# Changing a nanobody against the acetylase RimI

Our target was the ribosomal protein S18 acetylase RimI from Georgenia, possibly just one domain of it.

Target sequence: MGTVRTVEVRAVDPADTERLGRVLAEAYVSGAVIGPEDGYARDLRDVAGRLPHVVAVLAAYDGEEVLGGLTLTEAGTPEAEVAVAGELEIRMLAVAPQHQGRKVSLALLAAAEELGRAGGYDALVLSSLPAMSAAHRVYQRYGFDRVVERDWVADWDPQALADGTAPTLSVYRLPLEEPS

Starting nanobody, numbered sequentially rather than by an antibody scheme: QVQLVESGGGLVQAGDSLRLSCAASGRPSLVVLDGWFRQALGKEREFVAVIRFLGGDTYYTDSVKGRFTISRDNAKNTVYLQMNSLKPEDTAVYYCARSNYDSIDGFPDEKYVNYWGQGTQVTVSS

Predicted starting complex, target first:
Amino acid sequence: MGTVRTVEVRAVDPADTERLGRVLAEAYVSGAVIGPEDGYARDLRDVAGRLPHVVAVLAAYDGEEVLGGLTLTEAGTPEAEVAVAGELEIRMLAVAPQHQGRKVSLALLAAAEELGRAGGYDALVLSSLPAMSAAHRVYQRYGFDRVVERDWVADWDPQALADGTAPTLSVYRLPLEEPS
Amino acid sequence: QVQLVESGGGLVQAGDSLRLSCAASGRPSLVVLDGWFRQALGKEREFVAVIRFLGGDTYYTDSVKGRFTISRDNAKNTVYLQMNSLKPEDTAVYYCARSNYDSIDGFPDEKYVNYWGQGTQVTVSS
């Protein structure tokens, strides 16, 4: 593979939903974000199941190869965790480990920004787990603002919530409106 | 849930133009593909045109290329189909459609359409 490659980002093709789901789940498991038997791995895999309820699922391609993806959602839909009216929320961003370092996450964020601006949204928003330190650096470098006052405690594991061991997610926001 | 409402249909003569509109409301407020299908009496519904939100690419069925133009006004959440040089074989009920899927080969199979409009009749007399 000695030639310049172009990463193309599009909404996922119906033929690729299963492959994308595997890429997302494997990236979260291999990055130690979740354990291999964590129920969230099932949610990550189920791209087709969430598509009717979200704004988009974007996939990054190199030819026919699926490199990674993300889910875009908004307030008032089942997949939104933090978005308020006017915000486009990024969920489930991941890149296959063998393709990290190829700026795939930046291409995915650029496509999300393009969609958000064209759609008239006020901002992109996302939450990130503490363990995803490389992702935090990507968001900051891309230009997201850290919005500490919107941080929230994970509520998907009732035992961890009851124990006081549930993590606090960091909220990032990228304004899409041009200042004056 | 999304609601799609078409307008702009009617009876015209061959060679005339019409502009169809499709106004969307509800959540999610945005999808990645907007398109038009049509169904002539006694025939199966067929693809006409699609516009991708991301990148803005358009694709048309062969019989309408050069005559029909799909476009979108994002501020109004409205998709248009400008139909020029109309022919009697363009007579059909026209449906707008929205999908959260994309397909490298054009609009996905119609089973992947998430939302349909009610349809608007276009009749082109000779």
């Amino acid at each position: 593979m000695g030639t310049v490659r172009t990463v193309e980002v599009r909404a996922v093709d119906p033929a690729d939903t299963e492959r994308l789901g595997r890429v997302l789940a494997e990236a979260y498991v291999s990055g130690a974000v979740i354990g291999p038997e964590d129920g969230y791995a099932r949610d990550l895999r189920d791209v087709a199941g969430r598509l009717p309820h979200v704004v988009a699922v974007l996939a990054a391609y190199d030819g026919e190869e699926v490199l990674g993806g993300l889910t875009l959602t908004e307030a008032g839909t089942p997949e939104a965790e933090v978005a308020v009216a006017g915000e486009l929320e990024i969920r489930m961003l991941a890149v296959a480990p063998q393709h990290q370092g190829r700026k795939v996450s930046l291409a995915l964020l650029a496509a999300a920004e393009e969609l958000g601006r064209a759609g008239g949204y006020d901002a992109l928003v996302l939450s990130s787990l503490p363990a995803m330190s490389a992702a935090h650096r990507v968001y900051q470098r891309y230009g997201f603002d850290r919005v500490v006052e919107r941080d929230w405690v994970a509520d998907w594991d009732p035992q961890a919530l009851a124990d006081g061991t549930a993590p606090t997610l960091s909220v990032y926001r990228l304004p899409l409106e041009e200042p004056s | 849930q999304v609601q799609l409402v078409e307008s702009g249909g009617g009876l015209v003569q061959a060679g005339d133009s019409l502009r169809l509109s499709c106004a969307a409301s509800g959540r999610p407020s945005l999808v990645v593909l907007d398109g038009w299908f049509r169904q002539a009496l006694g025939k199966e519904r067929e693809f006409v045109a699609v516009i991708r939100f991301l990148g803005g690419d358009t694709y048309y069925t062969d019989s309408v290329k050069g005559r029909f133009t799909i476009s979108r006004d994002n501020a109004k959440n409205t998709v248009y189909l400008q139909m020029n040089s109309l022919k009697p074989e363009d007579t059909a009920v026209y449906y707008c459609a929205r999908s959260n899927y994309d397909s490298i080969d054009g609009f996905p199979d119609e089973k992947y359409v998430n939302y349909w409009g009610q349809g608007t009749q276009v009749t082109v007399s000779s």

Every structure here, and every effect on binding, was computed rather than measured.

## Round 1: N100->R and S103->G

We began in the binder's CDR3 with N100->R and S103->G, which were expected to hurt badly. N100 had hydrogen bonded to the backbone of the target's L51 and V54, while S103 only grazed the target's D13. The variant could not be placed reliably on the target. Perhaps a long arginine could not reproduce the bonds of a short amide, though glycine may also have loosened the loop. The starting design remained our best so far, the incumbent.

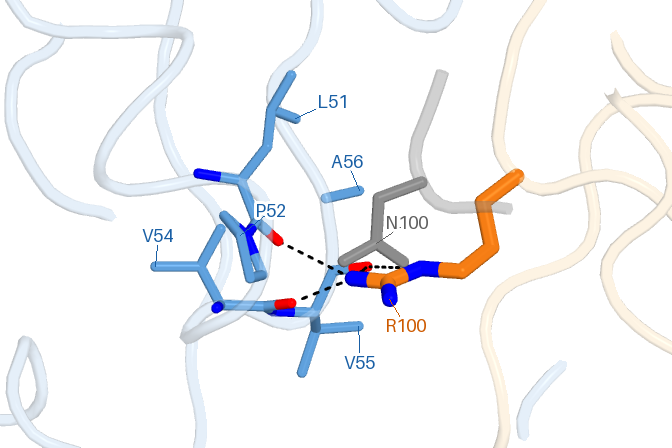
N100->R near the target's L51, V54 and V55, with the old side chain gray, the new one orange and target residues blue. Here and below, any dashes link polar atoms that lie close in one sampled model; the text goes by what most predictions agree on, which may be fewer bonds.

## Round 2: Y101->N and Y112->R

Next came Y101->N and Y112->R, also in CDR3, and the pair was computed to be strongly unfavorable. Y101 had rested against the target's V12, P14 and L51, and Y112 against that same proline. No dependable complex emerged, plausibly because polar replacements covered this nonpolar patch less well than aromatic rings. We kept neither change.

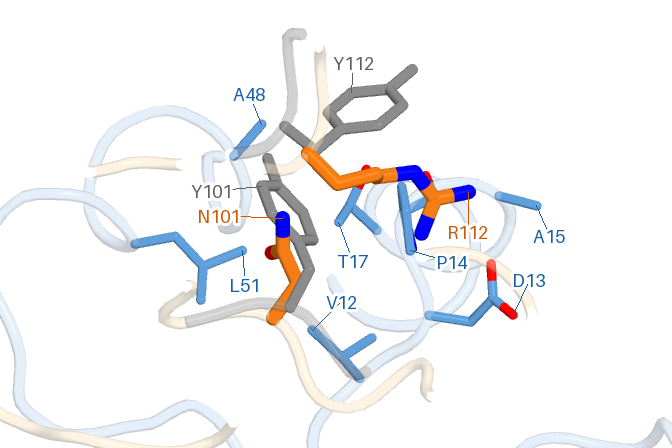
Y101->N and Y112->R, overlaid on the earlier pose, beside the target's V12, P14 and L51.

## Round 3: S29->D and L30->V

In CDR1, S29->D with L30->V was expected to help. S29 had brushed the target's E74 and Y121, and the aspartate brushed only Y121. L30 had packed against the target's V55 and L115, whereas the shorter valine just reached V55. So contact actually thinned, which does not explain the gain. Both changes went into the new incumbent.

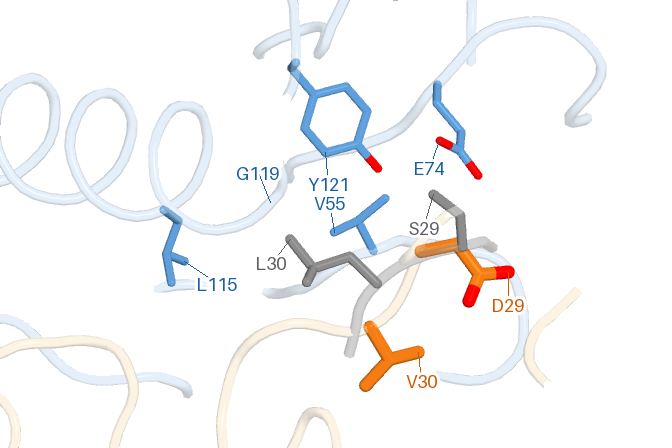
L30->V and S29->D with the target's V55, E74, L115 and Y121.

## Round 4: V32->F and E110->P

V32->F in CDR1 and E110->P in CDR3 were computed to be favorable, and both were carried forward. Valine had packed only against the target's A11. The phenylalanine ring also reached A56, L58 and L115, spanning a hydrophobic surface between the target's strands and helix. Binder position 110 made no lasting contact before or after.

The whole nanobody shifted, too. Its D102 gained a hydrogen bond to the backbone of the target's A11, while Y101 left the target's P14 and L51, and Y112 also left P14. The new ring is the tempting explanation, but proline could have contributed by stiffening CDR3.

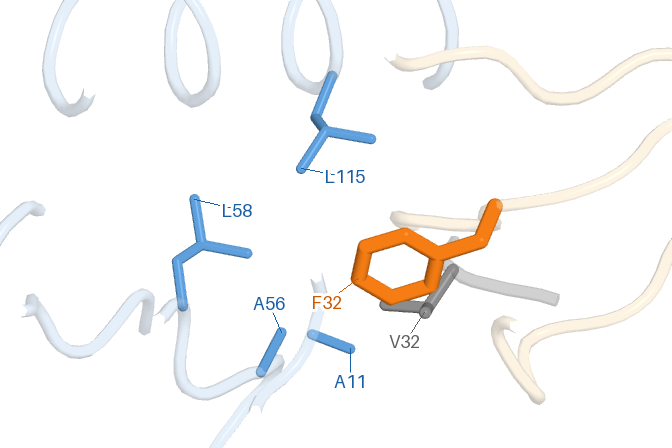
V32->F among the target's A11, A56, L58 and L115.

## Round 5: D29->G and F53->I

D29->G in CDR1 and F53->I in CDR2 were expected to help a great deal, and gave us a new incumbent. By now position 29 shared a backbone hydrogen bond with the target's G119, and glycine preserved it. On the target's helix, F53 had leaned on L115 and A118, and isoleucine settled against E114 and A118.

Now notice what happened around them. The binder's R27 switched its salt bridge from the target's E74 to D122. The binder's P28 moved from the target's G120 and Y121 to G119, and the binder's R98 gained a hydrogen bond to the target's backbone at A118. A flexible glycine and a trimmer side chain may together have seated the loops better around the helix end.

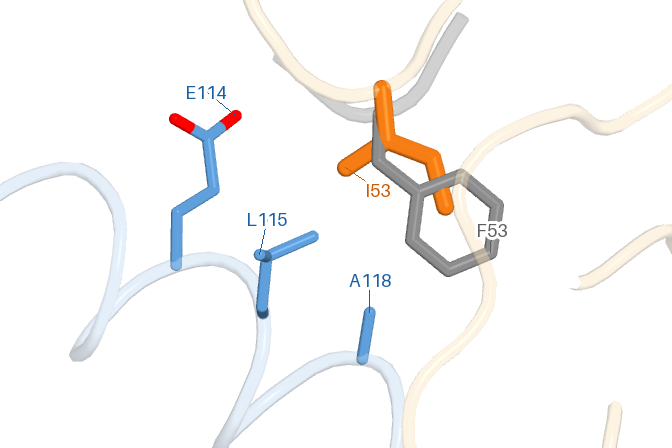
F53->I beside the target's E114, L115 and A118.

## Round 6: F32->L and R52->D

The combination of F32->L and R52->D was computed to be highly unfavorable. In CDR2, R52 had lain against the target's R10, positive beside positive, so you might think an aspartate would suit it. Yet the variant had no trustworthy pose. Shortening R52 may have cost useful packing, or leucine may have underfilled the hydrophobic patch beneath F32. The incumbent stood.

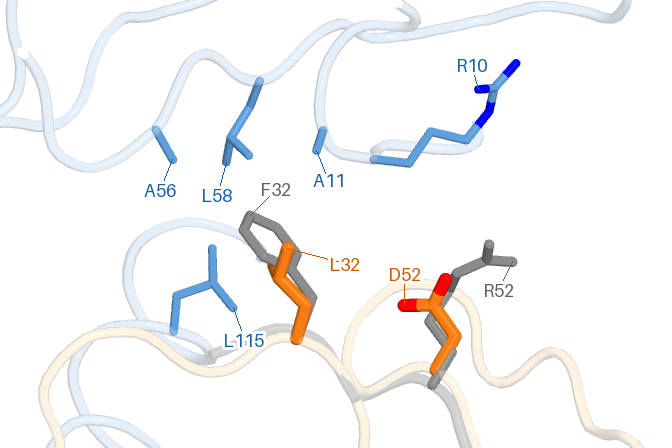
F32->L and R52->D with the target's R10, A11, A56, L58 and L115.

## Round 7: G26->R and R52->N

G26->R in CDR1, paired with R52->N, was expected to hurt severely, and we dropped both. G26 had skimmed the target's G120, but arginine there found no stable partner. Asparagine at 52 lost the contact with the target's R10. This suggests that R52's packing outweighed the charge repulsion, although losing a flexible glycine could also have mattered.

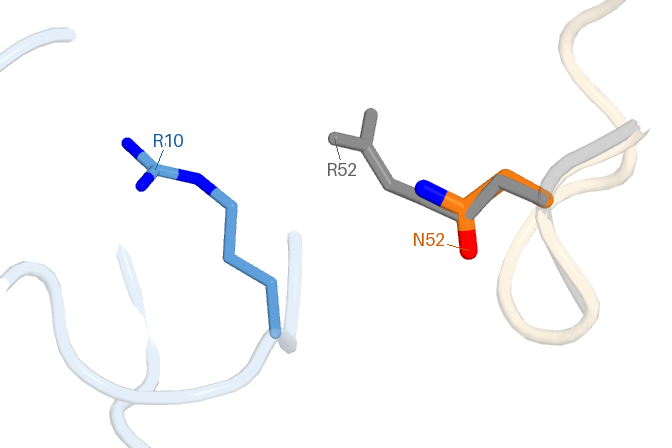
R52->N next to the target's R10.

## Round 8: G29->P and I53->F

With G29->P and I53->F, the computed effect was very unfavorable, and the incumbent stayed. No reliable pose was available, so we have to reason from the old contacts. G29 had bonded to the backbone of the target's G119, and proline restricts the backbone and has no amide hydrogen to donate. Phenylalanine, meanwhile, restored bulk where I53 had met the target's E114 and A118.

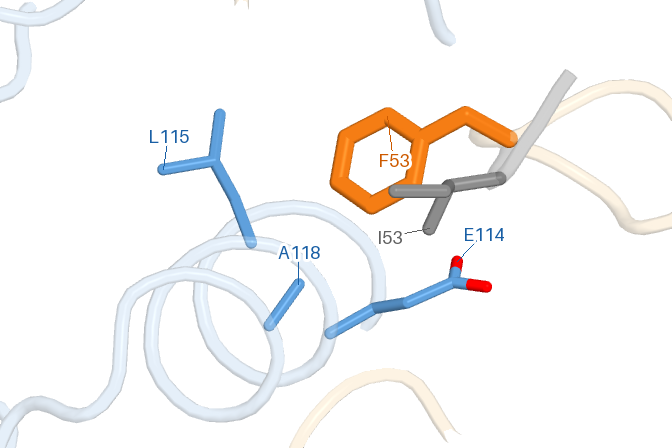
I53->F with the target's E114, L115 and A118.

## Round 9: I53->V and D102->A

I53->V and D102->A were expected to hurt considerably and were set aside. Valine packed against the target's L115 and A118 instead of E114 and A118. In CDR3, alanine could not make D102's hydrogen bond to the backbone of the target's A11, and scarcely reached that residue. The binder's V30 also lost the target's Y121. The missing bond is a plausible cause, though not an isolated one.

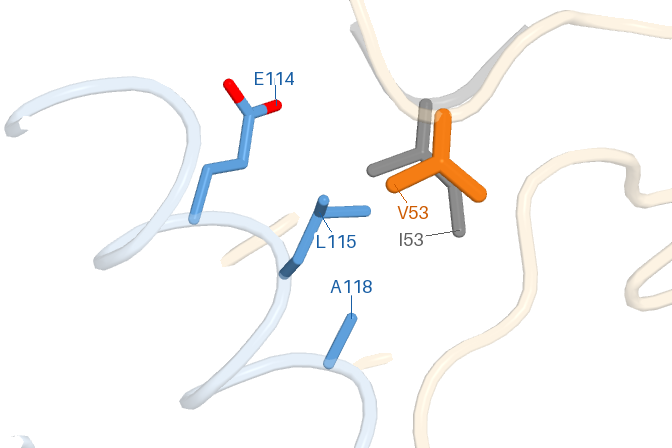
I53->V alongside the target's E114, L115 and A118.

## Round 10: V30->L and I53->F

V30->L and I53->F restored two starting residues and were computed to be strongly unfavorable. In the incumbent, V30 now nestled among the target's V55, L88, L115 and Y121. Leucine, although larger, kept only V55.

F53 touched the target's E114, L115 and A118, but its neighbors seemed to pay for that. The binder's L54 lost its packing and N74 its hydrogen bond with E114, and the binder's N77 came off A118. The extra bulk may have displaced the nanobody along the helix. Neither change survived.

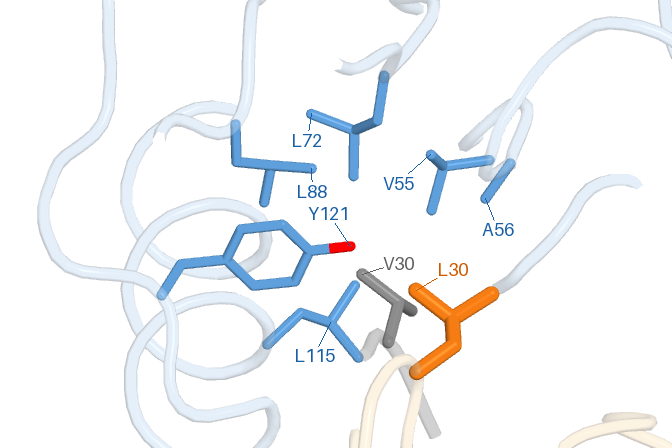
V30->L amid the target's V55, L88, L115 and Y121.

## Round 11: G29->L and I53->F

Then came G29->L with I53->F, expected to hurt a great deal. Leucine retained the backbone bond to the target's G119, and F53 lay against the target's L115 and A118. However, the binder's R27 lost its salt bridge to the target's D122, and P28 slipped off G119. Part of round 5's rearrangement had been undone, and we stayed with the incumbent.

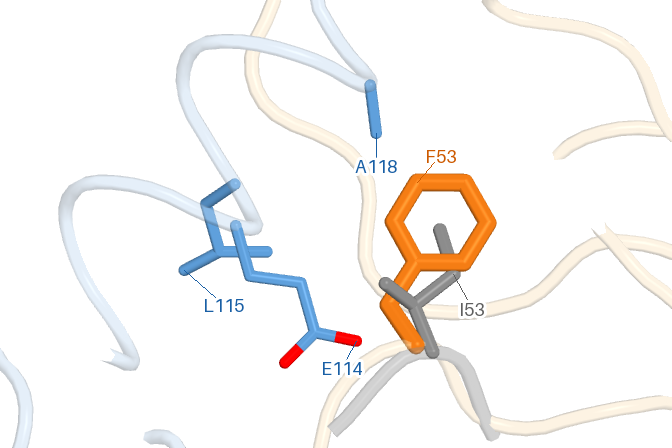
I53->F near the target's E114, L115 and A118.

## Round 12: R27->G and V30->M

Two CDR1 changes, R27->G and V30->M, were computed to be favorable, and this variant became the incumbent. Glycine gave up R27's packing against the target's G120 and its salt bridge with D122. Methionine kept the target's V55, L88 and L115 but released Y121. The binder's P28 moved from G119 onto that tyrosine, and its V31 gained contact with the target's A118.

So the salt bridge was dispensable in this setting. Unbranched, flexible methionine may have fitted where leucine had not, and glycine may have let the loop settle, but we cannot divide the credit.

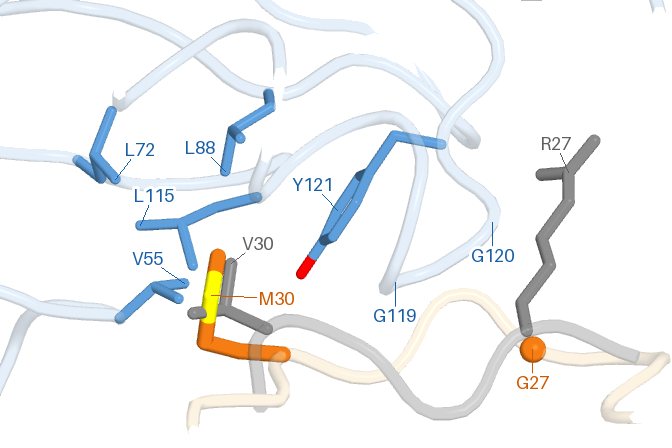
V30->M and R27->G with the target's V55, L88, L115, G120 and Y121.

## Round 13: V31->W and D102->Y

V31->W and D102->Y were expected to hurt badly, and neither was adopted. V31 had sat against the target's A118, and D102 had bonded to the target's backbone at A11. With large aromatics at both sites, the nanobody's placement became uncertain. Tryptophan may have crowded the helix, and tyrosine probably could not copy the aspartate's short hydrogen-bonding reach.

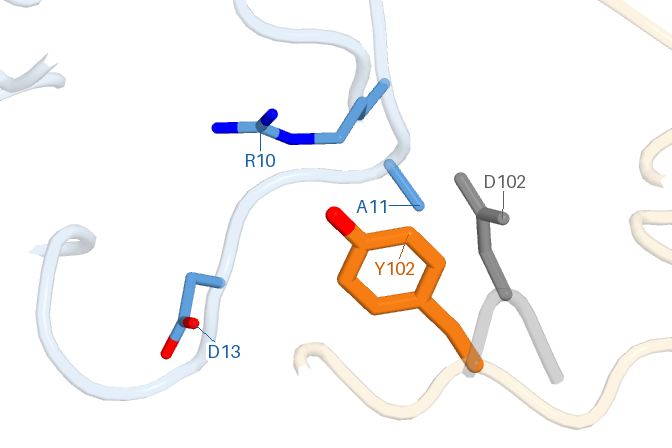
D102->Y, overlaid on the earlier pose, near the target's R10, A11 and D13.

## Round 14: L54->K and D102->I

For L54->K with D102->I, the computed result was sharply unfavorable. In CDR2, L54 had been tucked against the target's V9, A111, E114 and L115. Lysine might in principle pair with E114, but it brought charge into a mostly nonpolar site, while isoleucine removed the hydrogen-bonding side chain at 102. Either could explain why no convincing complex was predicted. The incumbent held.

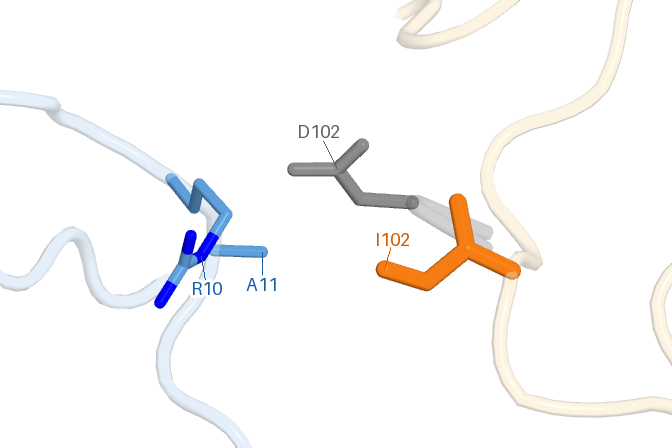
D102->I, overlaid on the earlier pose, beside the target's R10 and A11.

## Round 15: I53->V and L54->F

I53->V and L54->F kept both positions hydrophobic and were expected to hurt severely. In this incumbent, I53 covered the target's E114, L115 and A118, with L54 next to it between helix and strand. The variant found no reliable pose and was discarded. Shape apparently mattered here as well as greasiness.

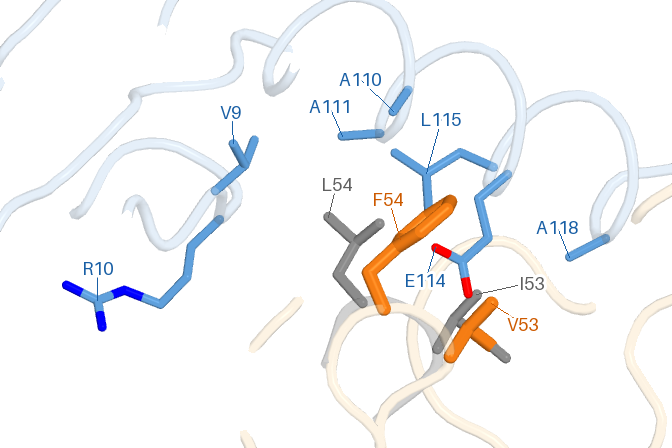
L54->F and I53->V, overlaid on the earlier pose, with the target's V9, A111, E114, L115 and A118.

## Round 16: G29->R and F32->Y

G29->R together with F32->Y was computed to be highly unfavorable, leaving the incumbent in place. Arginine preserved the backbone bond to the target's G119. Tyrosine held the target's A11 and L115 but lost A56 and L58, perhaps because its hydroxyl was poorly suited to that nonpolar patch. Elsewhere, the binder's L54 lost the target's V9, and a new hydrogen bond from the binder's N77 to the target's R117 backbone did not compensate.

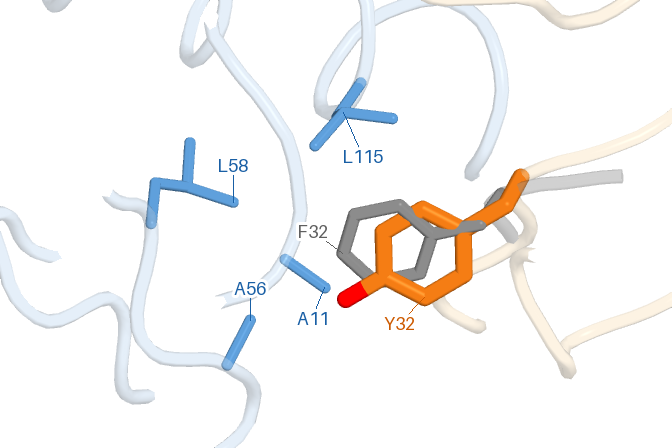
F32->Y among the target's A11, A56, L58 and L115.

## Round 17: I53->F and D102->A

Pairing I53->F with D102->A was expected to hurt greatly, and we kept neither. Phenylalanine touched the same helix residues as isoleucine, but the binder's L54 lost the target's E114, as in round 10. Alanine again forfeited the bond to the backbone of the target's A11. Both losses may have contributed.

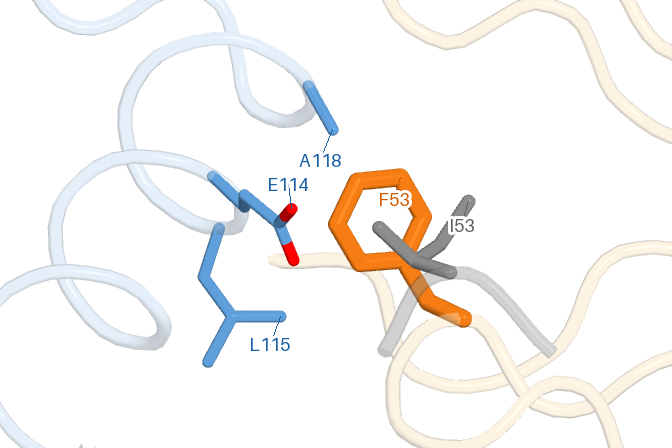
I53->F against the target's E114, L115 and A118.

## Round 18: R52->H and L54->M

In CDR2, R52->H and L54->M were computed to be strongly unfavorable. R52 by now hydrogen bonded to the backbone of the target's V9 as well as lying along R10. Histidine may have been too short for that job, and methionine may have matched L54's site less snugly. Without a dependable pose, both remained guesses, and the incumbent was unchanged.

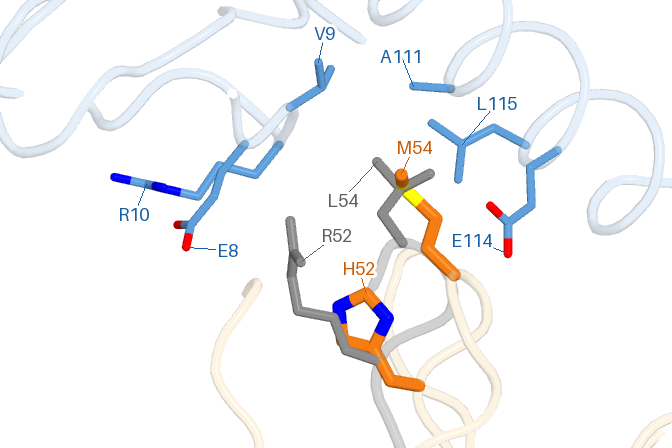
L54->M and R52->H with the target's V9, R10, A111, E114 and L115.

## The design with R27->G, S29->G, L30->M, V32->F, F53->I and E110->P

The best design overall came from round 12 and built on rounds 3, 4 and 5. It was predicted to bind far better than the start, with a confidently modelled interface.

Final sequence: QVQLVESGGGLVQAGDSLRLSCAASGGPGMVFLDGWFRQALGKEREFVAVIRILGGDTYYTDSVKGRFTISRDNAKNTVYLQMNSLKPEDTAVYYCARSNYDSIDGFPDPKYVNYWGQGTQVTVSS

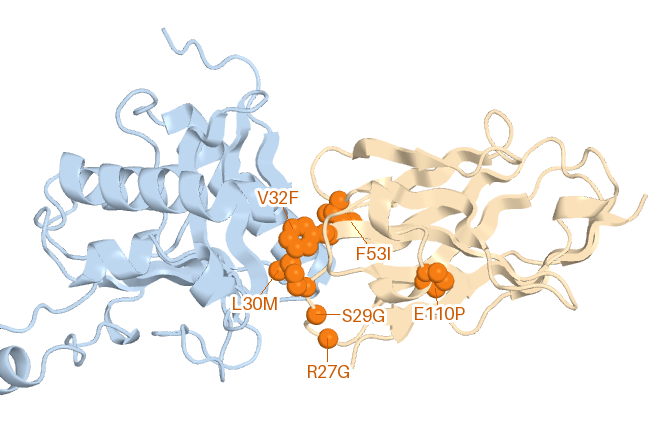
The whole final complex, with the target pale blue, the binder pale orange and side chains that differ from the start as orange spheres.

So what did this target want? Changes always came in pairs, which makes each single-position preference an inference. The predictions favored well-fitted hydrophobic side chains over the target's helix from A111 to A118 and its neighboring strands. On the binder, that meant phenylalanine at 32, methionine or valine at 30, isoleucine at 53 and leucine at 54, supported by P28 and V31.

Around that core, they favored hydrogen bonds to the target's backbone: from the binder's G29 to G119, R52 to V9, D102 to A11, and N77 and R98 to A118.

They disfavored pairs that put extra bulk at binder positions 29, 31 or 53, shortened 53 to valine, or replaced F32, R52, L54 or D102, even with similar residues. Charge matching alone was a poor guide. The best predicted binder gave up a salt bridge and left R52 beside the target's R10, while keeping its close packing and backbone hydrogen bonds.